Side-chain swaps in a minibinder against FlgN

A phenylalanine near the start of a helix, offering both its ring and its backbone to a partner, marked the binding site on the flagellar biosynthesis protein FlgN from Thermotogaceae. Variants of a 63-residue minibinder were ranked against this mostly helical site. Every structure and binding outcome described here came from computation, with no experimental measurement.

Target sequence: MERLLSILEKEERVLLQIEDELARCERFLLKKDVSLIEEGLVRLEDLLEEFSRLENNRMDLFEALKRELGVSETTSFFDFCKQDSTLMERLFRLVDHLKDLSHRIERIRSLSEFHQAYFDFLKKLLNPPSLSTYDSKARLGSEERRSFKAES

Starting binder: MMSAEEELREKEREFAELALELAEIAKEDDDPDDKRLVRIVKRLIKQYLKNVNPEIGELVENA

This is the structural model for those sequences.
């Protein structure tokens, strides 16, 4: 029981860190400040991986607890939590955090489309077609290879 | 006065409403041209709901 609560608490802390990083990313996109985009994306992917590891740990612990307590293997985690008001409260808090996260990601989706169009415009402005010929590797050629690393 | 059984039923209803709201937001409603971060987060939410309550996850997949 306490081990489940500990994992749920860690999951909540990671979700809050993800939300904080997404809030910075959204502010960053709104102000068109591109200086920290790559670092923010790396941190977000690391945090998402950490949440996945915690979820795997929670699922493993829950399966072990079902065996120890003689609970049916088909009992869902939600049904298990219904029997304990503390677990139920923690589960509802996690779902509320996921709701906040989903609203933030929808806003970022819209801004990232605008962000891509903005970078495409900047590329054209900095490297007009007449300047992109095979000239020496002076200042112009190296700038064309600086692209925002947000492909997928 | 609400009994323990009625209180539990109300909590179950409340969870189902929250989970369905999340599933609708996480549903892929556009072509798969969403940015990688958006896709990862939506997938995480959908997987979480399935892992916590398979009945809700099955409902979402059939919708």
């Amino acid at each position: 029981m306490e081990r489940l609560l500990s994992i749920l608490e860690k999951e909540e802390r990671v979700l809050l860190q993800i939300e904080d990083e997404l809030a910075r990313c959204e502010r960053f996109l709104l102000k068109k400040d591109v200086s920290l985009i790559e670092e923010g994306l790396v941190r977000l992917e690391d945090l998402l991986e950490e949440f996945s590891r915690l979820e795997n740990n929670r699922m493993d612990l829950f399966e072990a607890l079902k065996r120890e307590l003689g609970v049916s293997e088909t009992t869902s985690f939600f049904d298990f939590c219904k029997q304990d008001s503390t677990l139920m409260e923690r589960l509802f808090r996690l779902v509320d955090h996921l709701k906040d996260l989903s609203h933030r990601i929808e806003r970022i989706r819209s801004l990232s489309e605008f962000h891509q169009a903005y970078f495409d415009f900047l590329k054209k402005l900095l490297n007009p077609p007449s300047l992109s010929t095979y000239d020496s590797k002076a200042r112009l050629g190296s700038e064309e290879r600086r692209s925002f690393k947000a492909e997928s | 006065m609400m009994s323990a059984e009625e209180e539990l039923r109300e909590k179950e209803r409340e969870f189902a409403e929250l989970a369905l709201e999340l599933a609708e937001i996480a549903k892929e409603d556009d072509d798969p041209d969403d940015k990688r971060l958006v896709r990862i987060v939506k997938r995480l939410i959908k997987q979480y709901l399935k892992n916590v309550n398979p009945e809700i996850g099955e409902l979402v997949e059939n919708a």

In the starting model, that phenylalanine, target F78, met binder E12, F15, V52 and N53. Binder helix 1 ran across target F92, V95 and K99, while helix 2 lay along target L41, L48, F51 and I105. Each round modified the running best, initially the starting binder, and was compared with it.

Round 1. The swap K42E, in helix 2, weakened predicted binding. The lysine had formed a salt bridge with target E106 while lying near the like-charged R109. The variant could not be placed reliably, so repulsion between the new glutamate and target E106 was only a possible cause. The starting binder was retained.

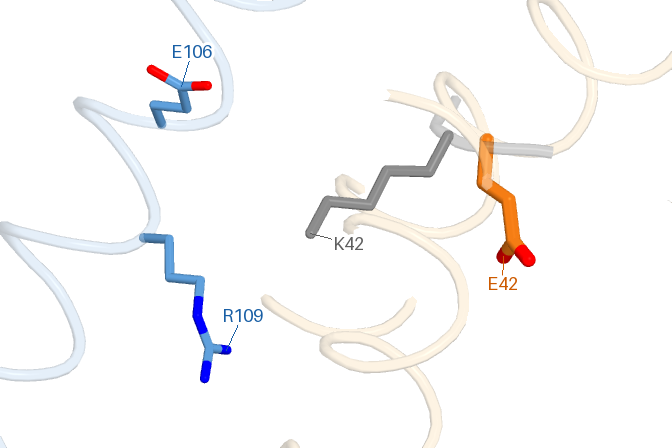
Binder swap K42E beside target E106 and R109, with the old side chain in gray, the new one in orange and target residues in blue. Here and below, any dashes link polar atoms that lie close in one sampled model; the text follows the consensus of the predictions, so the two can differ.

Round 2. With V41L in helix 2, predicted binding was far weaker. The valine had nestled among target L48, L101 and I105, and the leucine variant gave no dependable model of the complex. Both side chains are hydrophobic, which suggested that leucine's size or branching fitted this space poorly. Valine stayed.

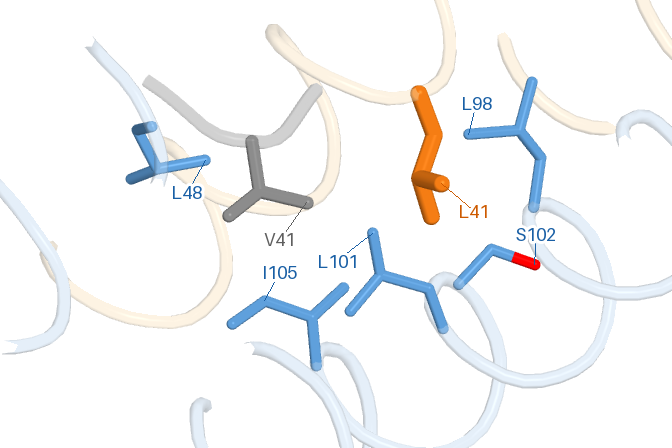
Binder swap V41L, with the variant superimposed on the earlier complex, among target L48, L98, L101, S102 and I105.

Round 3. Y48F, late in helix 2, gave stronger predicted binding. The tyrosine had rested against target F51, E55 and L98, whereas the phenylalanine met an entirely nonpolar set, target L91, L94, V95 and L98. In this background, removing the hydroxyl may have eased the ring into that patch. Elsewhere, binder Q47 gained a hydrogen bond to target S52, and binder K42 lost its salt bridge with target E106. This variant became the running best.

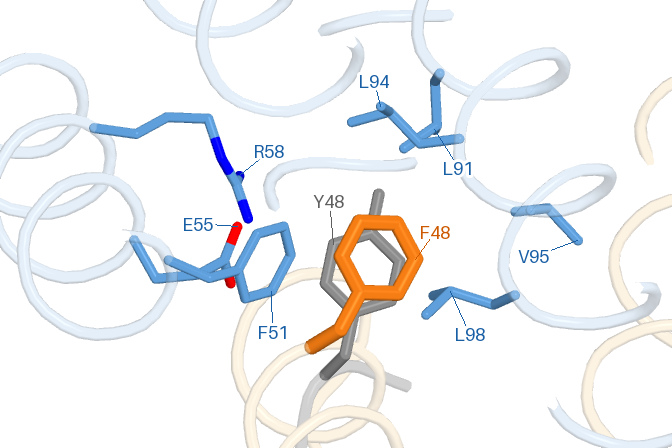
Binder swap Y48F with target F51, E55, R58, L91, L94, V95 and L98.

Round 4. Predicted binding was essentially unchanged by I40V in helix 2. The isoleucine had touched target E45 and L48, and the shorter valine reached only L48, so the contact with E45 appeared dispensable. The swap was not kept.

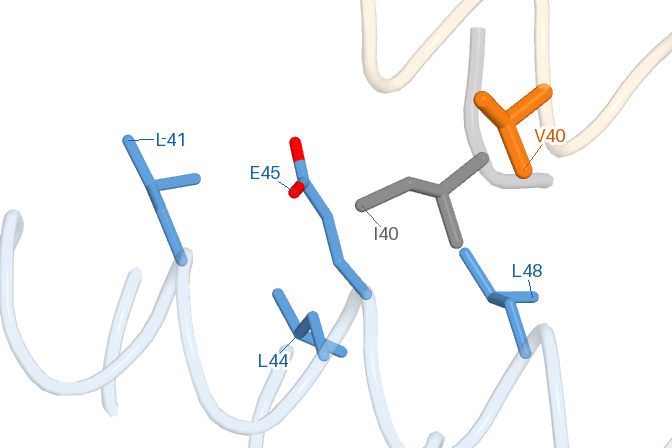
Binder swap I40V near target L41, L44, E45 and L48.

Round 5. E21M and E28Q, both in helix 1, together left predicted binding about the same. At binder position 21, a salt bridge with target K99 gave way to methionine lying against the same lysine, possibly an even trade. Position 28 had no consistent partner before or after. Neither swap was carried forward.

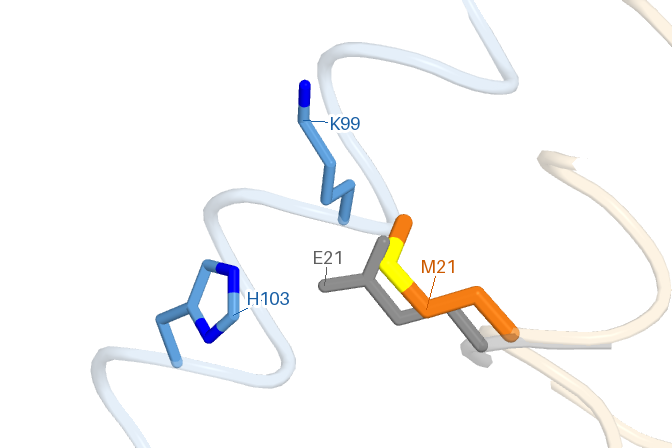
Binder swap E21M beside target K99 and H103.

Round 6. Pairing E12H in helix 1 with R36M in helix 2 made predicted binding weaker. Binder E12 had touched target F78 and formed a salt bridge with K82, while binder R36 had paired with target E45. Removing these complementary charges was a plausible cause, but the variant's placement was uncertain and the two effects could not be separated. Both swaps were dropped.

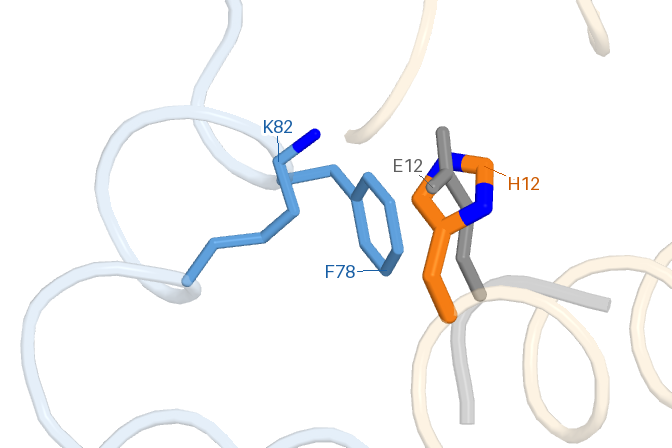
Binder swap E12H beside target F78 and K82.

Round 7. After L44P and N51E, both in helix 2, predicted binding was much weaker. Binder L44 had lain against target L48 and F51, and binder N51 had hydrogen-bonded to target E55 and touched M59. No trustworthy arrangement emerged for the variant. Proline could have disrupted the helix and glutamate could have repelled target E55, though neither was tested alone. The running best stood.

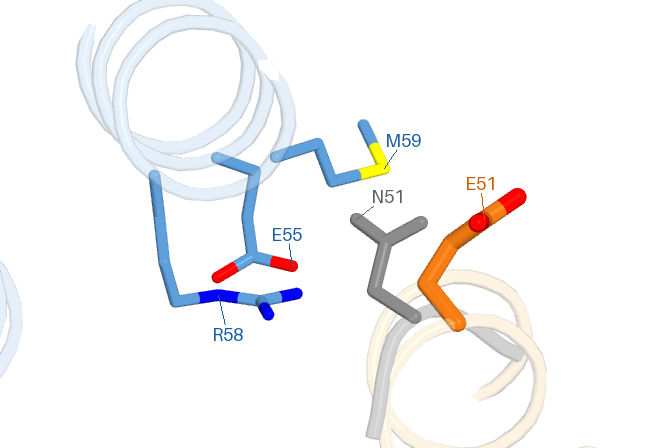
Binder swap N51E with target E55, R58 and M59.

Round 8. D34V, near the start of helix 2, made predicted binding far stronger. The aspartate had made no lasting contact, whereas the valine leaned on target R109. Arginine has a hydrocarbon stem beneath its charged tip, which may explain why a small nonpolar neighbor suited it. Contacts also shifted elsewhere: binder K11 reached target M88, binder E17 paired with target K99, and binder R36 lost its salt bridge with target E45. D34V joined Y48F in the running best.

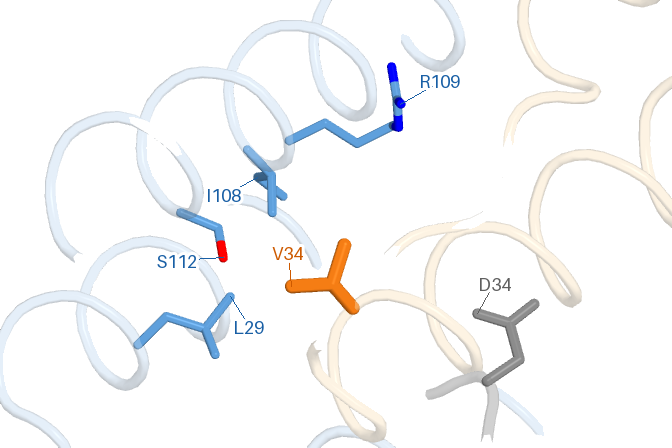
Binder swap D34V, with the old binder superimposed on the new complex, near target L29, I108, R109 and S112.

Round 9. L18Y, in helix 1, made predicted binding far weaker. The leucine had contacted target V95, L98 and K99. The tyrosine gave up V95 and formed hydrogen bonds to target S102 and the backbone of L98. Meanwhile, binder E17 lost its salt bridge with target K99, and binder E21 its hydrogen bond to target S102. Accommodating the larger ring in this arrangement may have cost more than the new bonds returned. Leucine was retained.

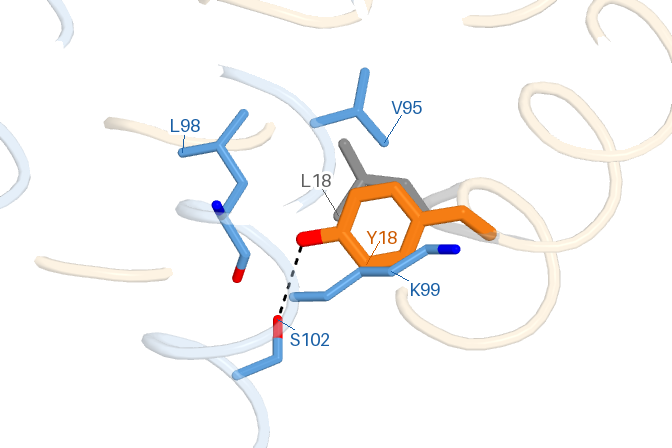
Binder swap L18Y among target V95, L98, K99 and S102.

Round 10. F15L in helix 1, combined with the reversal F48Y in helix 2, strengthened predicted binding. Binder F15 had touched target F78 and F92, but the leucine lay against target V95, L98 and K99. Binder E5 took over from E12 in pairing with target K82, which also suggested that helix 1 had shifted along the site. The restored tyrosine contacted target L94, V95 and L98, so this patch could accept either ring. Neither swap could be credited alone, and both entered the running best alongside D34V.

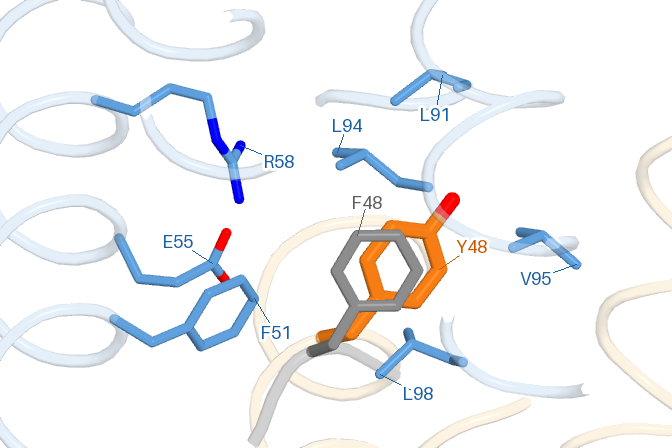
Binder swap F48Y with target F51, E55, R58, L91, L94, V95 and L98.

Round 11. E28N, at the end of helix 1, had no clear effect on predicted binding. The glutamate had only grazed target R109, and the asparagine found no regular partner, so there was apparently little to lose. The swap was set aside.

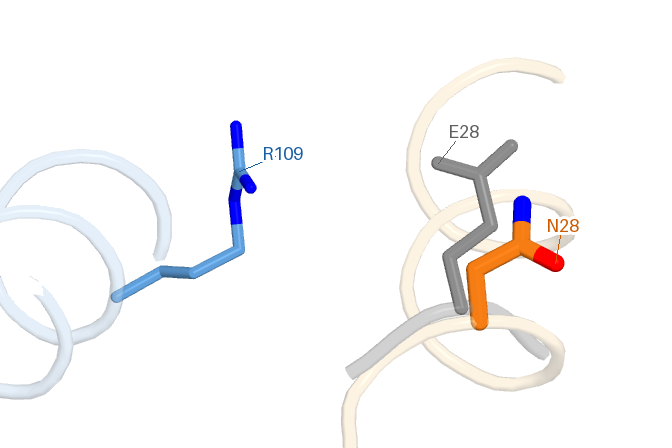
Binder swap E28N near target R109.

Round 12. Predicted binding held level with R43A in helix 2. Alanine touched target L48 as arginine had, suggesting that the part of the side chain nearest the backbone sufficed. Binder E28 gained a salt bridge with target R109, while binder V52 lost contact with target F77. The running best kept its arginine.

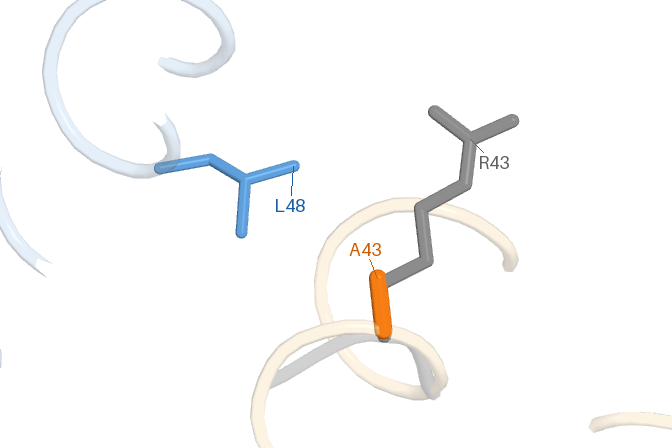
Binder swap R43A beside target L48.

Round 13. The helix 1 swap L22I left predicted binding much as it was. Both isomers rested on target I105, and this contact seemed indifferent to their branching. A new salt bridge between binder R39 and target E45 brought no evident net benefit, and the swap was not adopted.

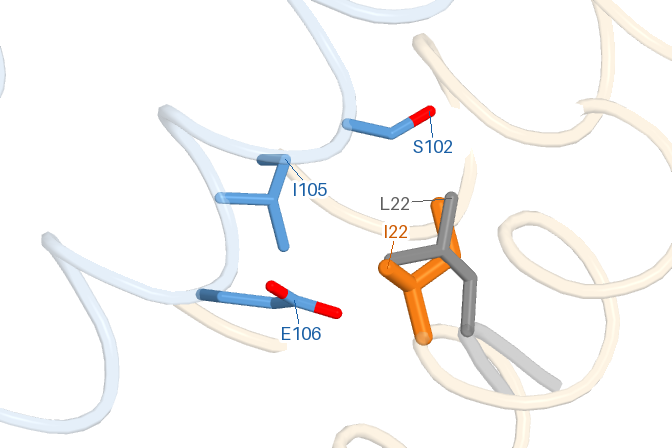
Binder swap L22I with target S102, I105 and E106.

Round 14. L18Y, now made in the binder carrying F15L and F48Y, produced about the same predicted binding as the running best. Here the leucine contacted target K99 and S102, while the tyrosine touched S102 and hydrogen-bonded to target H103. Position 18 faced more polar surroundings than in round 9, which may explain why the ring was now tolerated. Leucine nevertheless stayed.

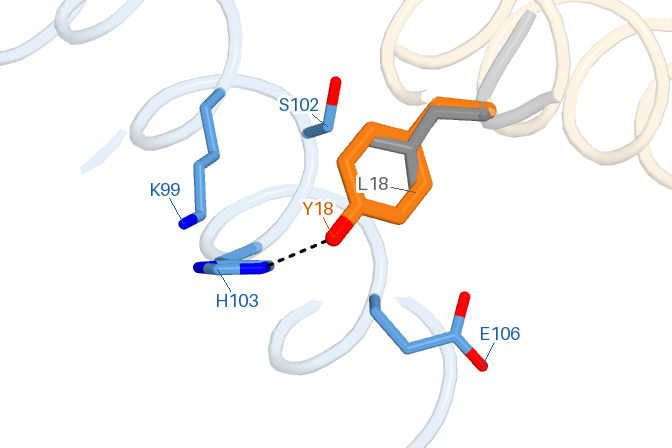
Binder swap L18Y near target K99, S102, H103 and E106.

Round 15. D33N and Q47R, toward opposite ends of helix 2, made little difference to predicted binding. The asparagine preserved contacts with target I37 and L41 and removed a negative charge near target E38. The arginine still lay against target S52 and E55 but lacked glutamine's hydrogen bond to S52. The swaps might have been individually neutral or might have offset each other, and neither was kept.

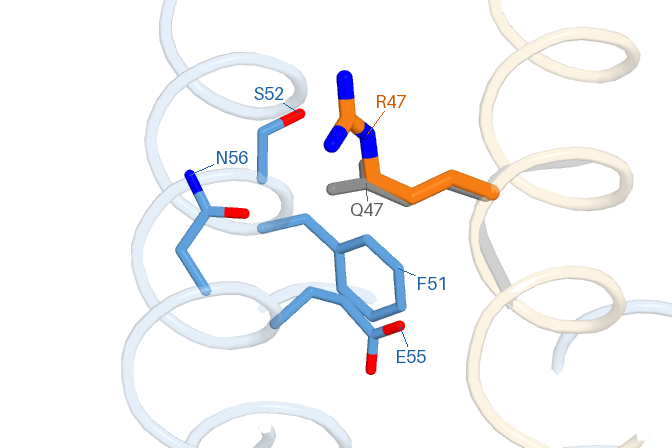
Binder swap Q47R with target F51, S52, E55 and N56.

Round 16. With L37F in helix 2, predicted binding remained comparable. The leucine had touched target L41, and the phenylalanine additionally reached target L22, C25, L44 and I108. The contacts did not explain why this broader hydrophobic footprint brought no gain. The running best was unchanged.

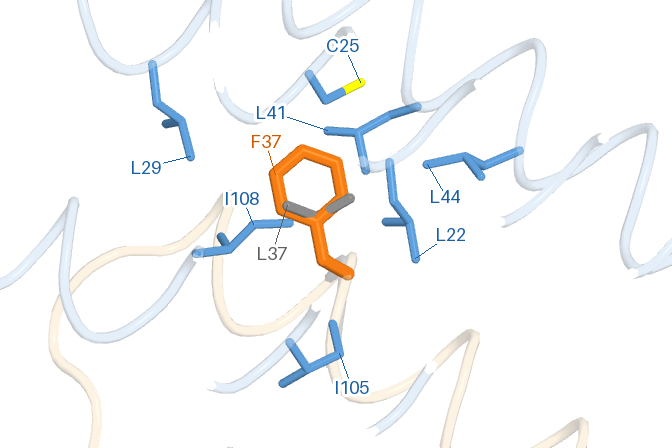
Binder swap L37F among target L22, C25, L29, L41, L44, I105 and I108.

Round 17. The helix 1 pair E12F and E14D led to weaker predicted binding. The phenylalanine kept contact with target F78 and added V95, and the aspartate preserved the salt bridge with target K99. Elsewhere, however, binder E5 parted from target F78 and binder L8 from target V95. The new ring may have displaced its neighbors, although an effect of the shorter acid could not be excluded. Both swaps were discarded.

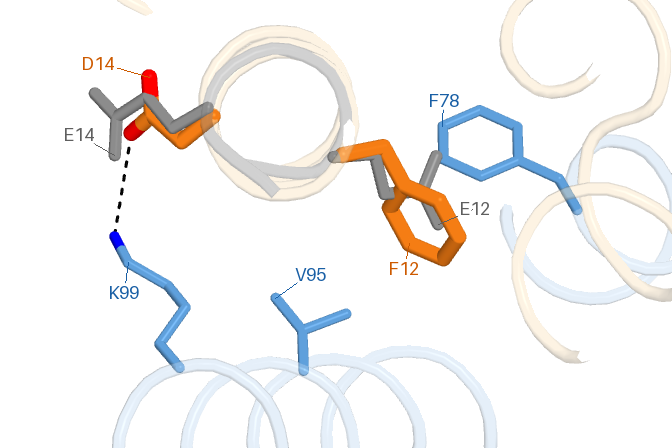
Binder swaps E12F and E14D with target F78, V95 and K99.

Round 18. R36H, in helix 2, left predicted binding neither clearly stronger nor weaker. The arginine had formed salt bridges with target E38 and E45 and touched L41. The histidine stayed against target L41 and hydrogen-bonded to E45, which perhaps compensated for the lost charge pairing. Arginine was retained.

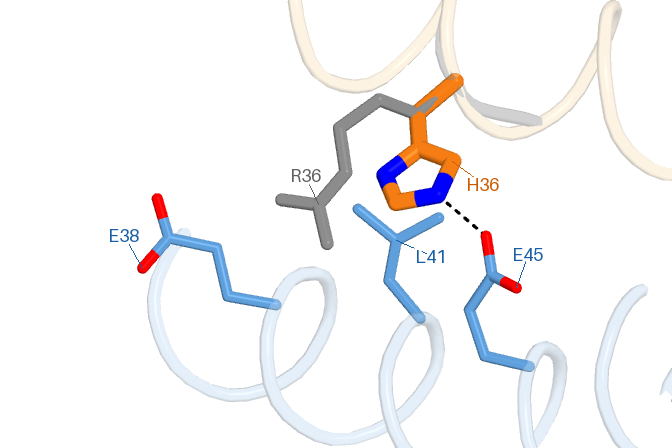
Binder swap R36H beside target E38, L41 and E45.

Round 19. When L15R in helix 1 was combined with R43K in helix 2, predicted binding became far weaker. Binder L15 had sat against target V95, L98 and K99, and binder R43 against target L48. The variant had no reliable placement. Because position 43 had tolerated alanine, the likelier cause was the arginine at 15, a positive charge facing nonpolar residues and a lysine, although that swap was not isolated. Neither was carried forward.

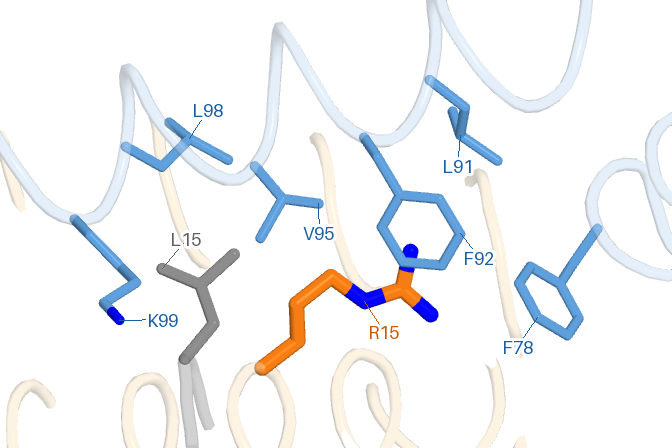
Binder swap L15R among target F78, L91, F92, V95, L98 and K99.

The best design overall was the variant from round 10. It differed from the start only by F15L and D34V, since position 48 had returned to tyrosine. Its predicted binding was far stronger than that of the starting binder, and its interface was modelled with confidence.

Final binder: MMSAEEELREKERELAELALELAEIAKEDDDPDVKRLVRIVKRLIKQYLKNVNPEIGELVENA

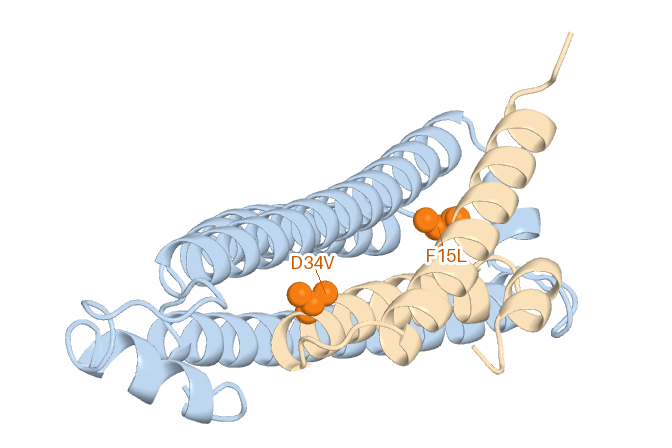
The whole final complex, with the target in pale blue, the binder in pale orange and the side chains that differ from the start as orange spheres.

Taken together, the predictions favored two helices presenting a hydrophobic face of suitably sized side chains. On helix 2, they favored valine at 34 against target R109, valine at 41 against target L101 and I105, and an aromatic ring at 48 against target L94, V95 and L98. The final model also placed binder L44 against target L15, I18, L48 and F51, and joined binder V52 to target F78 through a backbone hydrogen bond. On helix 1, leucines at 8 and 15 covered the patch formed by target F78, F92, V95 and L98, although position 8 was never varied and leucine 15 arrived with a second swap.

Around this face, the predictions favored keeping polar residues such as binder E12, K42 and N51, while the swaps tried at 21, 22, 28, 33, 37, 40 and 47 made little difference. They disfavored leucine at 41, glutamate at 42, and tyrosine at 18 when that position faced target V95 and L98. On the less direct evidence of paired swaps, they also argued against a ring at 12, a positive charge at 15, proline within helix 2 and an acid facing target E55.